# Mutating a minibinder against a BORC subunit 6 helix domain

The surface this binder covers is formed by two long helical stretches of the target, where leucines, valines and phenylalanines make a nonpolar strip bordered by charged and polar side chains. The target is a BLOC-1-related complex subunit 6 C-terminal helix domain-containing protein from Brassicaceae, and the binder is a 94-residue minibinder with three helices.

Target sequence: MEAGAKVDVDRPVDEDSSAATDSVQDYGGRSEPSSLNQAEILRTLATVEKDSQAIAESFSSLFVSLRSTLSEATGSSVDHMSCFGDAAGRLQETALDAATKGNRYINSCLRLNEEIKGVENLAARLKHLRRNVDVLDTAVNKLLRPP

Starting binder: ESEEIFLLLLELGLFVDDEDALETFLFFFRQFFGFAIEEVFGDPDEDDPDGDGDDEREYVKEFRERFEELFEEFEDILQKFLRIRIRLRAFLRR

Folding the sequences together gives this model.
Amino acid sequence: MEAGAKVDVDRPVDEDSSAATDSVQDYGGRSEPSSLNQAEILRTLATVEKDSQAIAESFSSLFVSLRSTLSEATGSSVDHMSCFGDAAGRLQETALDAATKGNRYINSCLRLNEEIKGVENLAARLKHLRRNVDVLDTAVNKLLRPP
Amino acid sequence: ESEEIFLLLLELGLFVDDEDALETFLFFFRQFFGFAIEEVFGDPDEDDPDGDGDDEREYVKEFRERFEELFEEFEDILQKFLRIRIRLRAFLRR
């Protein structure tokens, strides 16, 4: 642990001495006290677009997953019992069929509970997206302020 | 399939450049979300006759409502974002 900063592997890669002139100049030449510069606004625009698309993909993925989960829960709608068949055998078969459908329903509810984690994740990402949009709104309002 | 159209609508919405196009996008965006919701949760609005009232599970109904709530938040955020972009593009065209 001690000197866990064993940076002795420090590559001499930092030795591009010739092109360093450009990097030195941008270090303090700009007066950018505010985050109003165009590059930051463009970067935030791209981030919001990317995150918006990712959130839409999450909605779509949840639709697909939920459709599958709920379809399985309702897939065995009607029992096939005949009212006039062998009453004793039919009643036992119907009871077993109902128990099987009940187990499918319970398993589908358990899978639906797992989908809740995806919904809560989506809620958190929406909060983050809103913060980014609010920051963007403030920056754009400053940029476009009239005299 | 409905989900694919939903994604396509968002991609087209990111190219909105005026207020009329924004209103049109938001209208279709909400309509397609509504279709997708009914495709997935159609059972809750058409309850089993033997159910207690109209709902076999209050849990599924609450889950649907939470999902719709998140979509409304998403739509609101998109509307604000796209209006910001419209203002920026109008400014830069000058």

Every structure and binding outcome here is computed rather than measured. Each round mutates the binder and is judged against the best design so far, initially the starting sequence.

## Round 1: What does F67Y + F74L + L88F do?

Predicted binding is greatly reduced, with no reliable pose to inspect. Beforehand, binder Phe67 rests on target Phe59, Leu62 and Phe63, binder Phe74 bridges both target stretches, and binder Leu88 is peripheral. A buried hydroxyl or a smaller bridging side chain could disturb this nonpolar core.

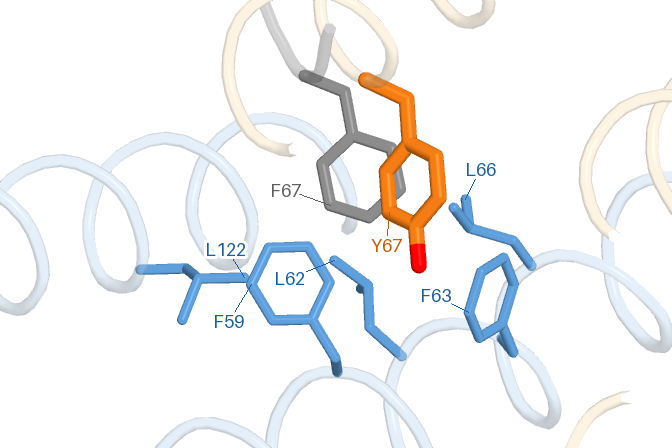
F67Y beside target Phe59, Leu62 and Phe63, with the old side chain gray, the new one orange and target residues blue. Only one of the repeated predictions is pictured each time, with dashes for its possible hydrogen bonds; the text goes by what most predictions agree on, which may be fewer bonds.

## Round 2: How does L14N + F63W + F74H fare?

Predicted affinity decreases sharply, and again the complex cannot be modelled with confidence. Tryptophan may crowd binder Phe63's site against target Leu112, Ile116 and Val119, while histidine would bring polarity into Phe74's largely nonpolar pocket. Binder Leu14 has little contact to lose.

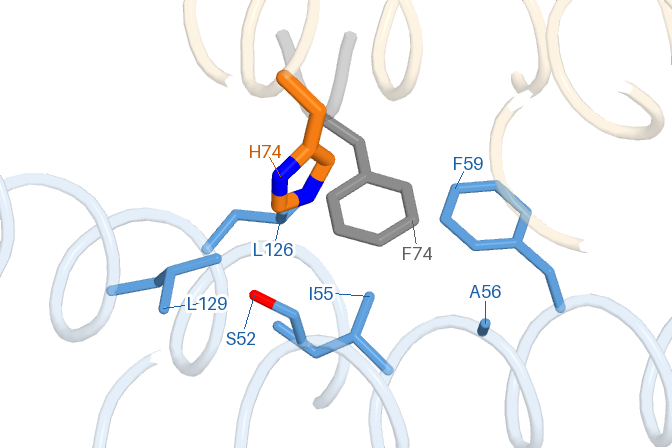
F74H, laid onto the earlier design's pose, among target Ile55, Phe59, Leu126 and Leu129.

## Round 3: What comes of F63V + K80D?

Predicted binding is improved, and both mutations carry forward. In the third helix, binder Val63 keeps only target Ile116 from the phenylalanine's broad footprint. Binder Lys80's salt bridges to target Asp134 and Asp137 give way to one between Asp80 and target Arg130, which releases binder Glu73 and Asp76. The new pairing or relief of crowding may help, but the two cannot be separated.

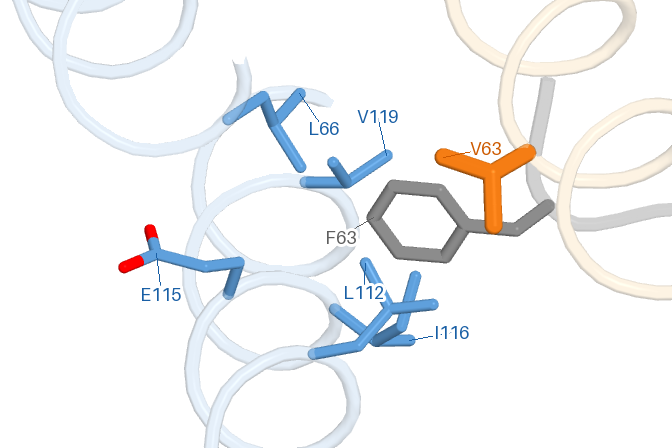
F63V with target Leu66, Leu112, Glu115, Ile116 and Val119.

## Round 4: What is the effect of D52Q + R87L?

There is a large decrease in predicted affinity. Binder Arg87 has a salt bridge to target Asp137 and a hydrogen bond to Asn141, whereas leucine merely grazes Leu144. The pose shifts, and binder Glu11 loses its hydrogen bond to target Gln53. Since loop position 52 has no lasting contact either way, the arginine's removal is the likelier cause.

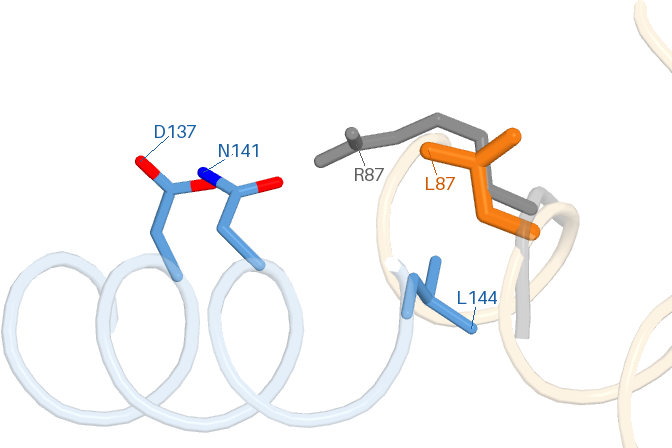
R87L near target Asp137, Asn141 and Leu144.

## Round 5: Where does P49H + D50S + R66H lead?

Predicted binding is reduced. Binder Arg66 pairs with target Glu120, while the shorter, mostly neutral histidine rests on Val119 instead. The lost salt bridge is a plausible reason, though the two loop mutations, which stay clear of the target, could act indirectly.

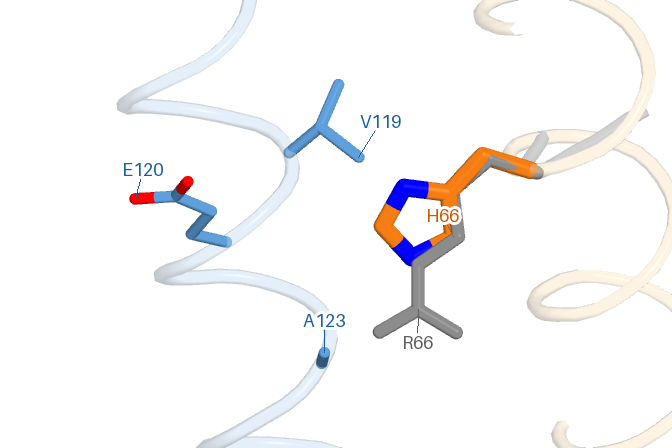
R66H alongside target Val119, Glu120 and Ala123.

## Round 6: What happens with L10F + D55L + Y59L?

Predicted affinity increases, making this the best design so far. In the first helix, binder Phe10 adds target Ser52 to the leucine's contacts with Gln53 and Ala56. Binder Leu59 gives up the tyrosine's hydrogen bond to target Asn113 but lies against Cys109 and Leu112, and binder Leu55 brushes target Tyr105. Binder Val60 also reaches target Leu112. Together these suggest better nonpolar coverage, despite a lost salt bridge from binder Arg85 to target Glu49.

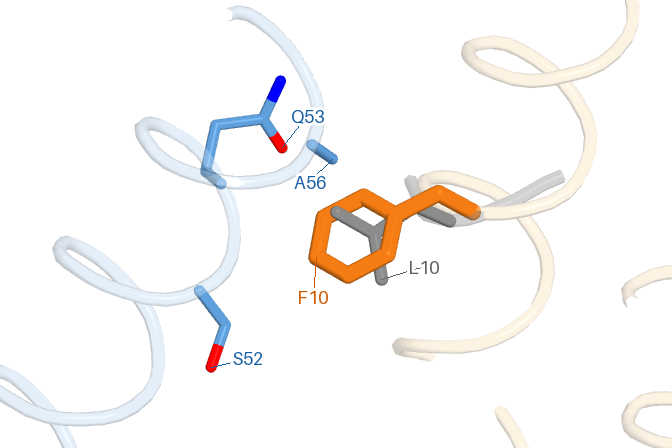
L10F against target Ser52, Gln53 and Ala56.

## Round 7: How does the design respond to F6Y + E73R + F81N?

Predicted binding is strongly reduced. Binder Phe81 sits among target Leu45, Val48, Glu49, Val133 and Leu136, and the small, polar asparagine retains only the valines, probably leaving the pocket underfilled. Binder Tyr6 still meets target Phe59, while Arg73 finds no stable partner.

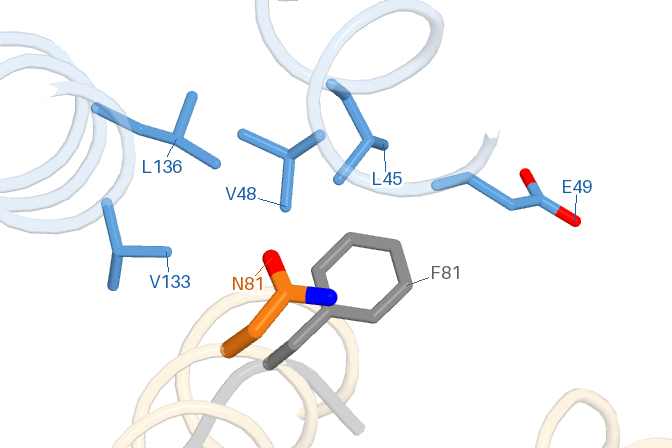
F81N among target Leu45, Val48, Glu49, Val133 and Leu136.

## Round 8: What does L7A + E11L + D80P change?

Predicted affinity decreases. Binder Ala7 loses the leucine's contact with target Ala56, and Leu11 touches target Gln53 without the glutamate's hydrogen bond. Binder Pro80 cannot pair with target Arg130 and may strain its helix. Binder Glu73 takes over that salt bridge, apparently without offsetting the losses.

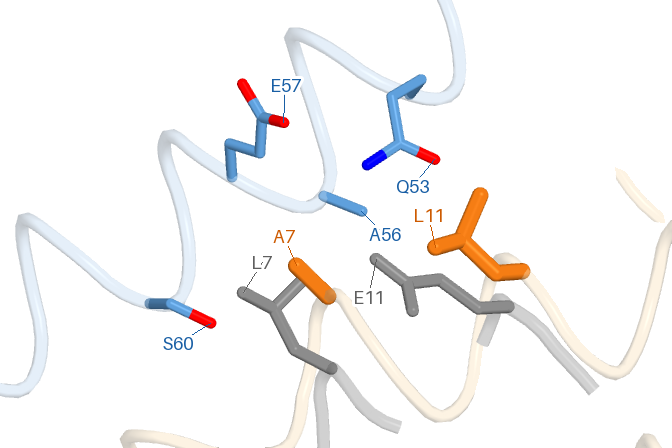
L7A + E11L beside target Gln53, Ala56, Glu57 and Ser60.

## Round 9: What follows from E39R + E73K + D80E?

The result is reduced predicted binding. Reversing the charge at binder position 39 removes its salt bridge to target Arg67, and Lys73 makes no lasting contact. Binder Glu80 still pairs with target Arg130 but comes close to the like-charged Asp134. All three could worsen the charge match.

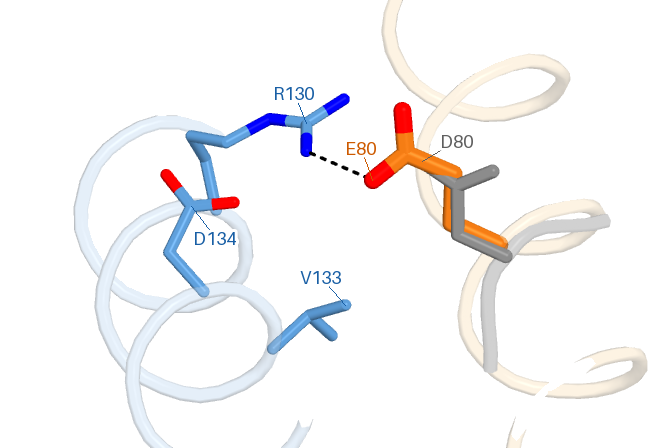
D80E near target Arg130, Val133 and Asp134.

## Round 10: How does L55E + E56I + F81Y turn out?

Predicted affinity decreases. Binder Glu55 reaches target Cys109, while Ile56 gains target Ala73 but loses a backbone hydrogen bond to Tyr105. Binder Tyr81 keeps most of the phenylalanine's contacts and hydrogen-bonds to the backbone of target Leu45. With gains and losses mixed, the contacts offer no clear explanation.

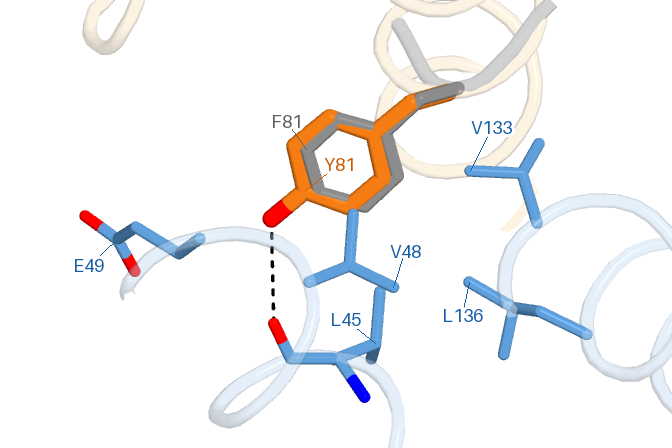
F81Y with target Leu45, Val48, Val133 and Leu136.

## Round 11: What is the result of E3V + F6Y + I77L?

Predicted binding is reduced. Binder Val3 loses the glutamate's salt bridge to target Arg67, its backbone hydrogen bond to Ser60 and its contact with Val64. Binder Leu77 no longer reaches target Leu126, while Tyr6 stays on target Phe59. The lost polar bonds and altered packing may both contribute.

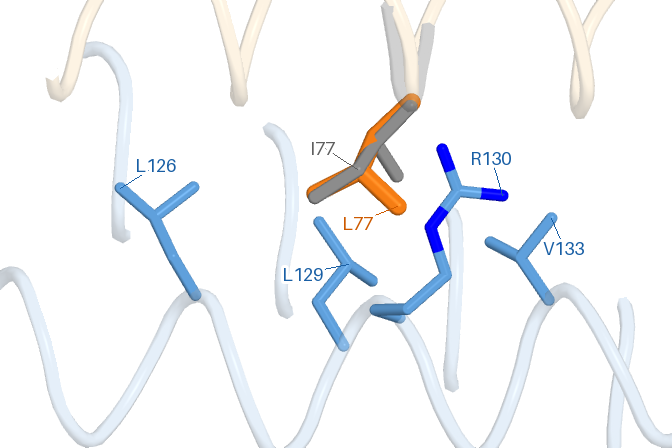
I77L against target Leu126, Leu129, Arg130 and Val133.

## Round 12: What does F33Y + R85K bring?

It brings a decrease in predicted affinity. In the second helix, binder Phe33 lies against target Phe59 and Phe63. Tyrosine holds neither contact, and neighboring binder Ile37 also leaves target Phe63. Position 85 only skims the target with either side chain, so a hydroxyl ill suited to the aromatic patch seems the better explanation.

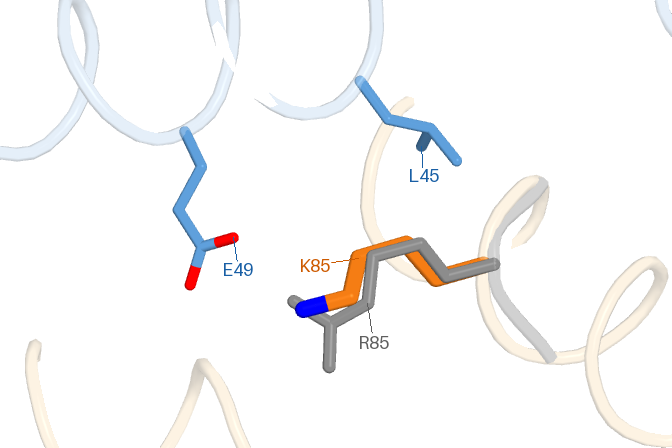
R85K near target Leu45 and Glu49.

## Round 13: What happens under E11R + L70P + F91Y?

Predicted binding is reduced. Binder Leu70 contacts target Val119, Leu122, Ala123 and Leu126, whereas proline makes only glancing contacts and may distort the third helix. Binder Arg11 loses the hydrogen bond to target Gln53. Binder Tyr91 adds target Leu143 to its contact with Leu144.

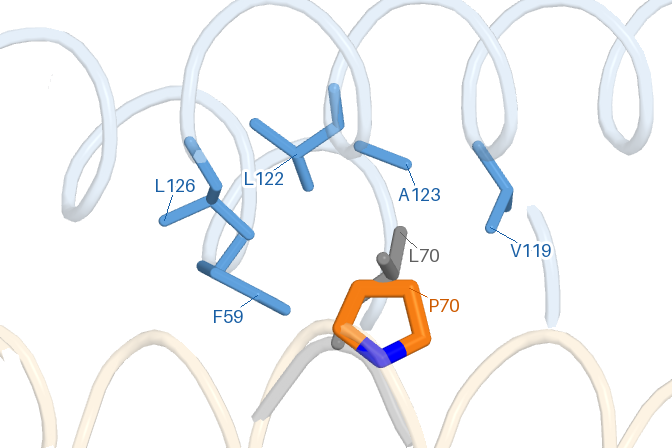
L70P among target Phe59, Val119, Leu122 and Leu126.

## Round 14: How does F28E + E39D + L70A fare?

Predicted affinity increases, and all three mutations are kept. Binder Ala70 trades the leucine's contacts for target Phe59, and binder Phe6 gains target Ala56 and Phe63. Binder Asp39 preserves the salt bridge to target Arg67, which also gains a hydrogen bond from binder Ser2. Position 28 stays off the interface. Credit cannot be divided, but alanine's success suggests that proline's difficulty at position 70 would lie in backbone geometry rather than small size.

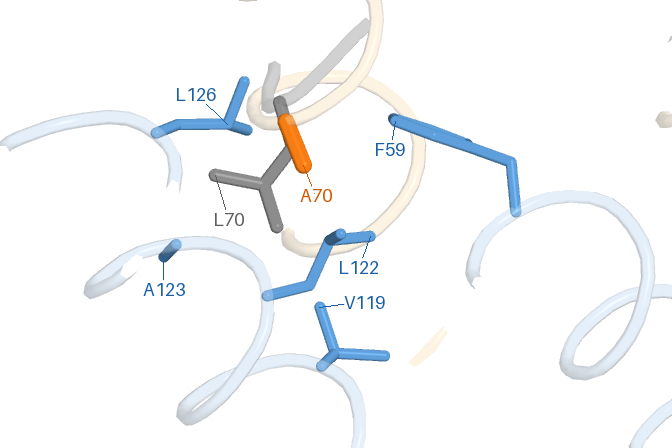
L70A with target Phe59, Val119, Leu122 and Leu126.

## Round 15: What is the effect of D76H + I84Q?

Predicted binding is essentially unchanged, so neither mutation is adopted. Binder Gln84 gives up the isoleucine's contact with target Leu136 but hydrogen-bonds to Asp137, which loses its salt bridge to binder Arg87. These exchanges may roughly cancel. Binder position 76 remains at the fringe of target Arg130.

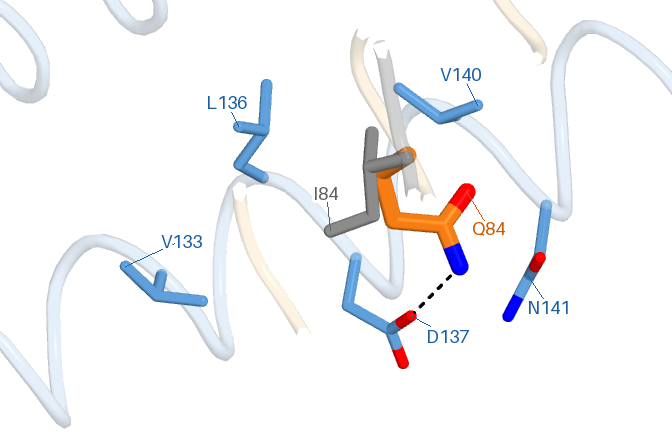
I84Q beside target Leu136, Asp137 and Val140.

## Round 16: What comes of E56Q + F67E + F71L?

Predicted affinity decreases steeply. Binder Glu67 puts a charge where phenylalanine nestles against target Phe59, Leu62, Phe63 and Leu66, and it hardly engages them, which is probably the main cost. Binder Gln56 also loses a hydrogen bond to target Ser108, while Leu71 keeps target Phe59 and adds Phe63.

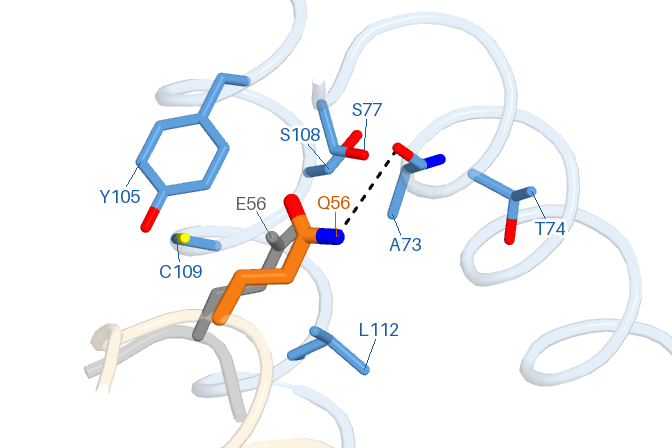
E56Q near target Tyr105, Ser108, Cys109 and Leu112.

## Round 17: What does L55A + E56L + F81Y do?

Predicted binding is greatly reduced. Binder Ala55 loses target Cys109 and a backbone hydrogen bond to Tyr105, which also parts from binder Asp54. Binder Leu56 gains target Leu112 but cannot hydrogen-bond to Ser108. Binder Tyr81 bonds to target Glu49 and leaves Val133. A looser hold around target Tyr105 may contribute, as may the hydroxyl in a mostly nonpolar pocket.

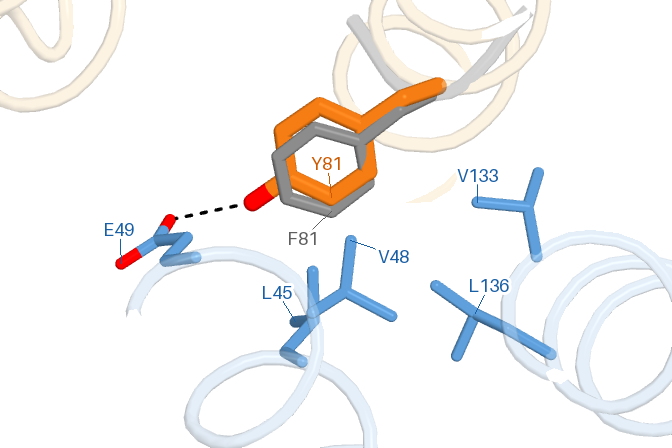
F81Y among target Leu45, Val48, Glu49, Val133 and Leu136.

## Round 18: Where does D76A + R85V lead?

Predicted binding is about unchanged, and the best design so far stands. Binder position 76 only grazes target Arg130 before and after, and Val85 weakens the arginine's contact with target Leu45. Both edge positions appear to contribute little.

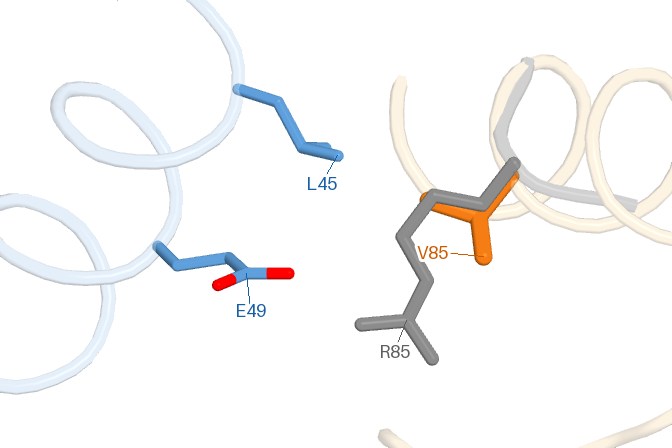
R85V near target Leu45 and Glu49.

## Which design is best overall?

The round 14 design, carrying L10F + F28E + E39D + D55L + Y59L + F63V + L70A + K80D, has a confidently modelled interface and much higher predicted affinity than the start.

Final binder: ESEEIFLLLFELGLFVDDEDALETFLFEFRQFFGFAIEDVFGDPDEDDPDGDGDLERELVKEVRERFEEAFEEFEDILQDFLRIRIRLRAFLRR

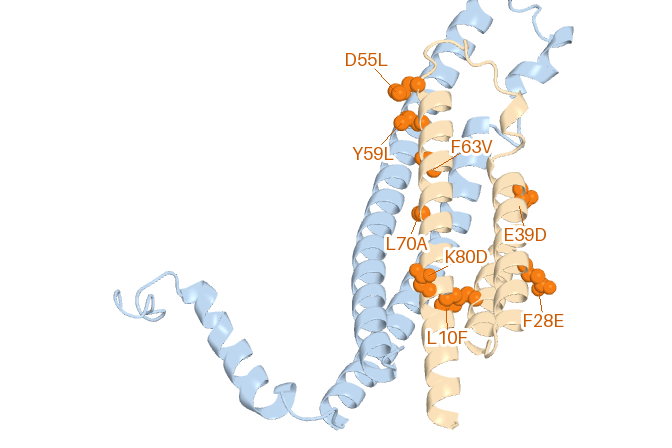
The whole final complex, with the target pale blue, the binder pale orange and side chains that differ from the start as orange spheres.

## What does this target want from a binder?

Because mutations are tested in groups, preferences at single positions are inferences. The predictions favor a nonpolar core, with binder Phe6, Phe33, Phe67 and Phe74 around target Phe59, Ile77 against target Leu126 and Leu129, and Phe81 between target Leu45 and Leu136. They also favor binder Phe10 over target Ala56, and Leu55 and Leu59 near target Cys109. Bulk is not needed everywhere, since valine at binder position 63 and alanine at 70 belong to the best design.

Around that core, the predictions favor complementary polar partners: acidic binder residues at 3 and 39 for target Arg67, Glu73 and Asp80 for target Arg130, Arg66 for target Glu120, and Arg87 near target Asp137 and Asn141. Binder Glu11 and Glu56 supply hydrogen bonds to target Gln53 and Ser108. Binder positions 76, 84 and 85 tolerate some change.

The changes to avoid, on these predictions, are polar or charged replacements for the core phenylalanines, even tyrosine, along with prolines in the third helix and positive charges facing the target's arginines.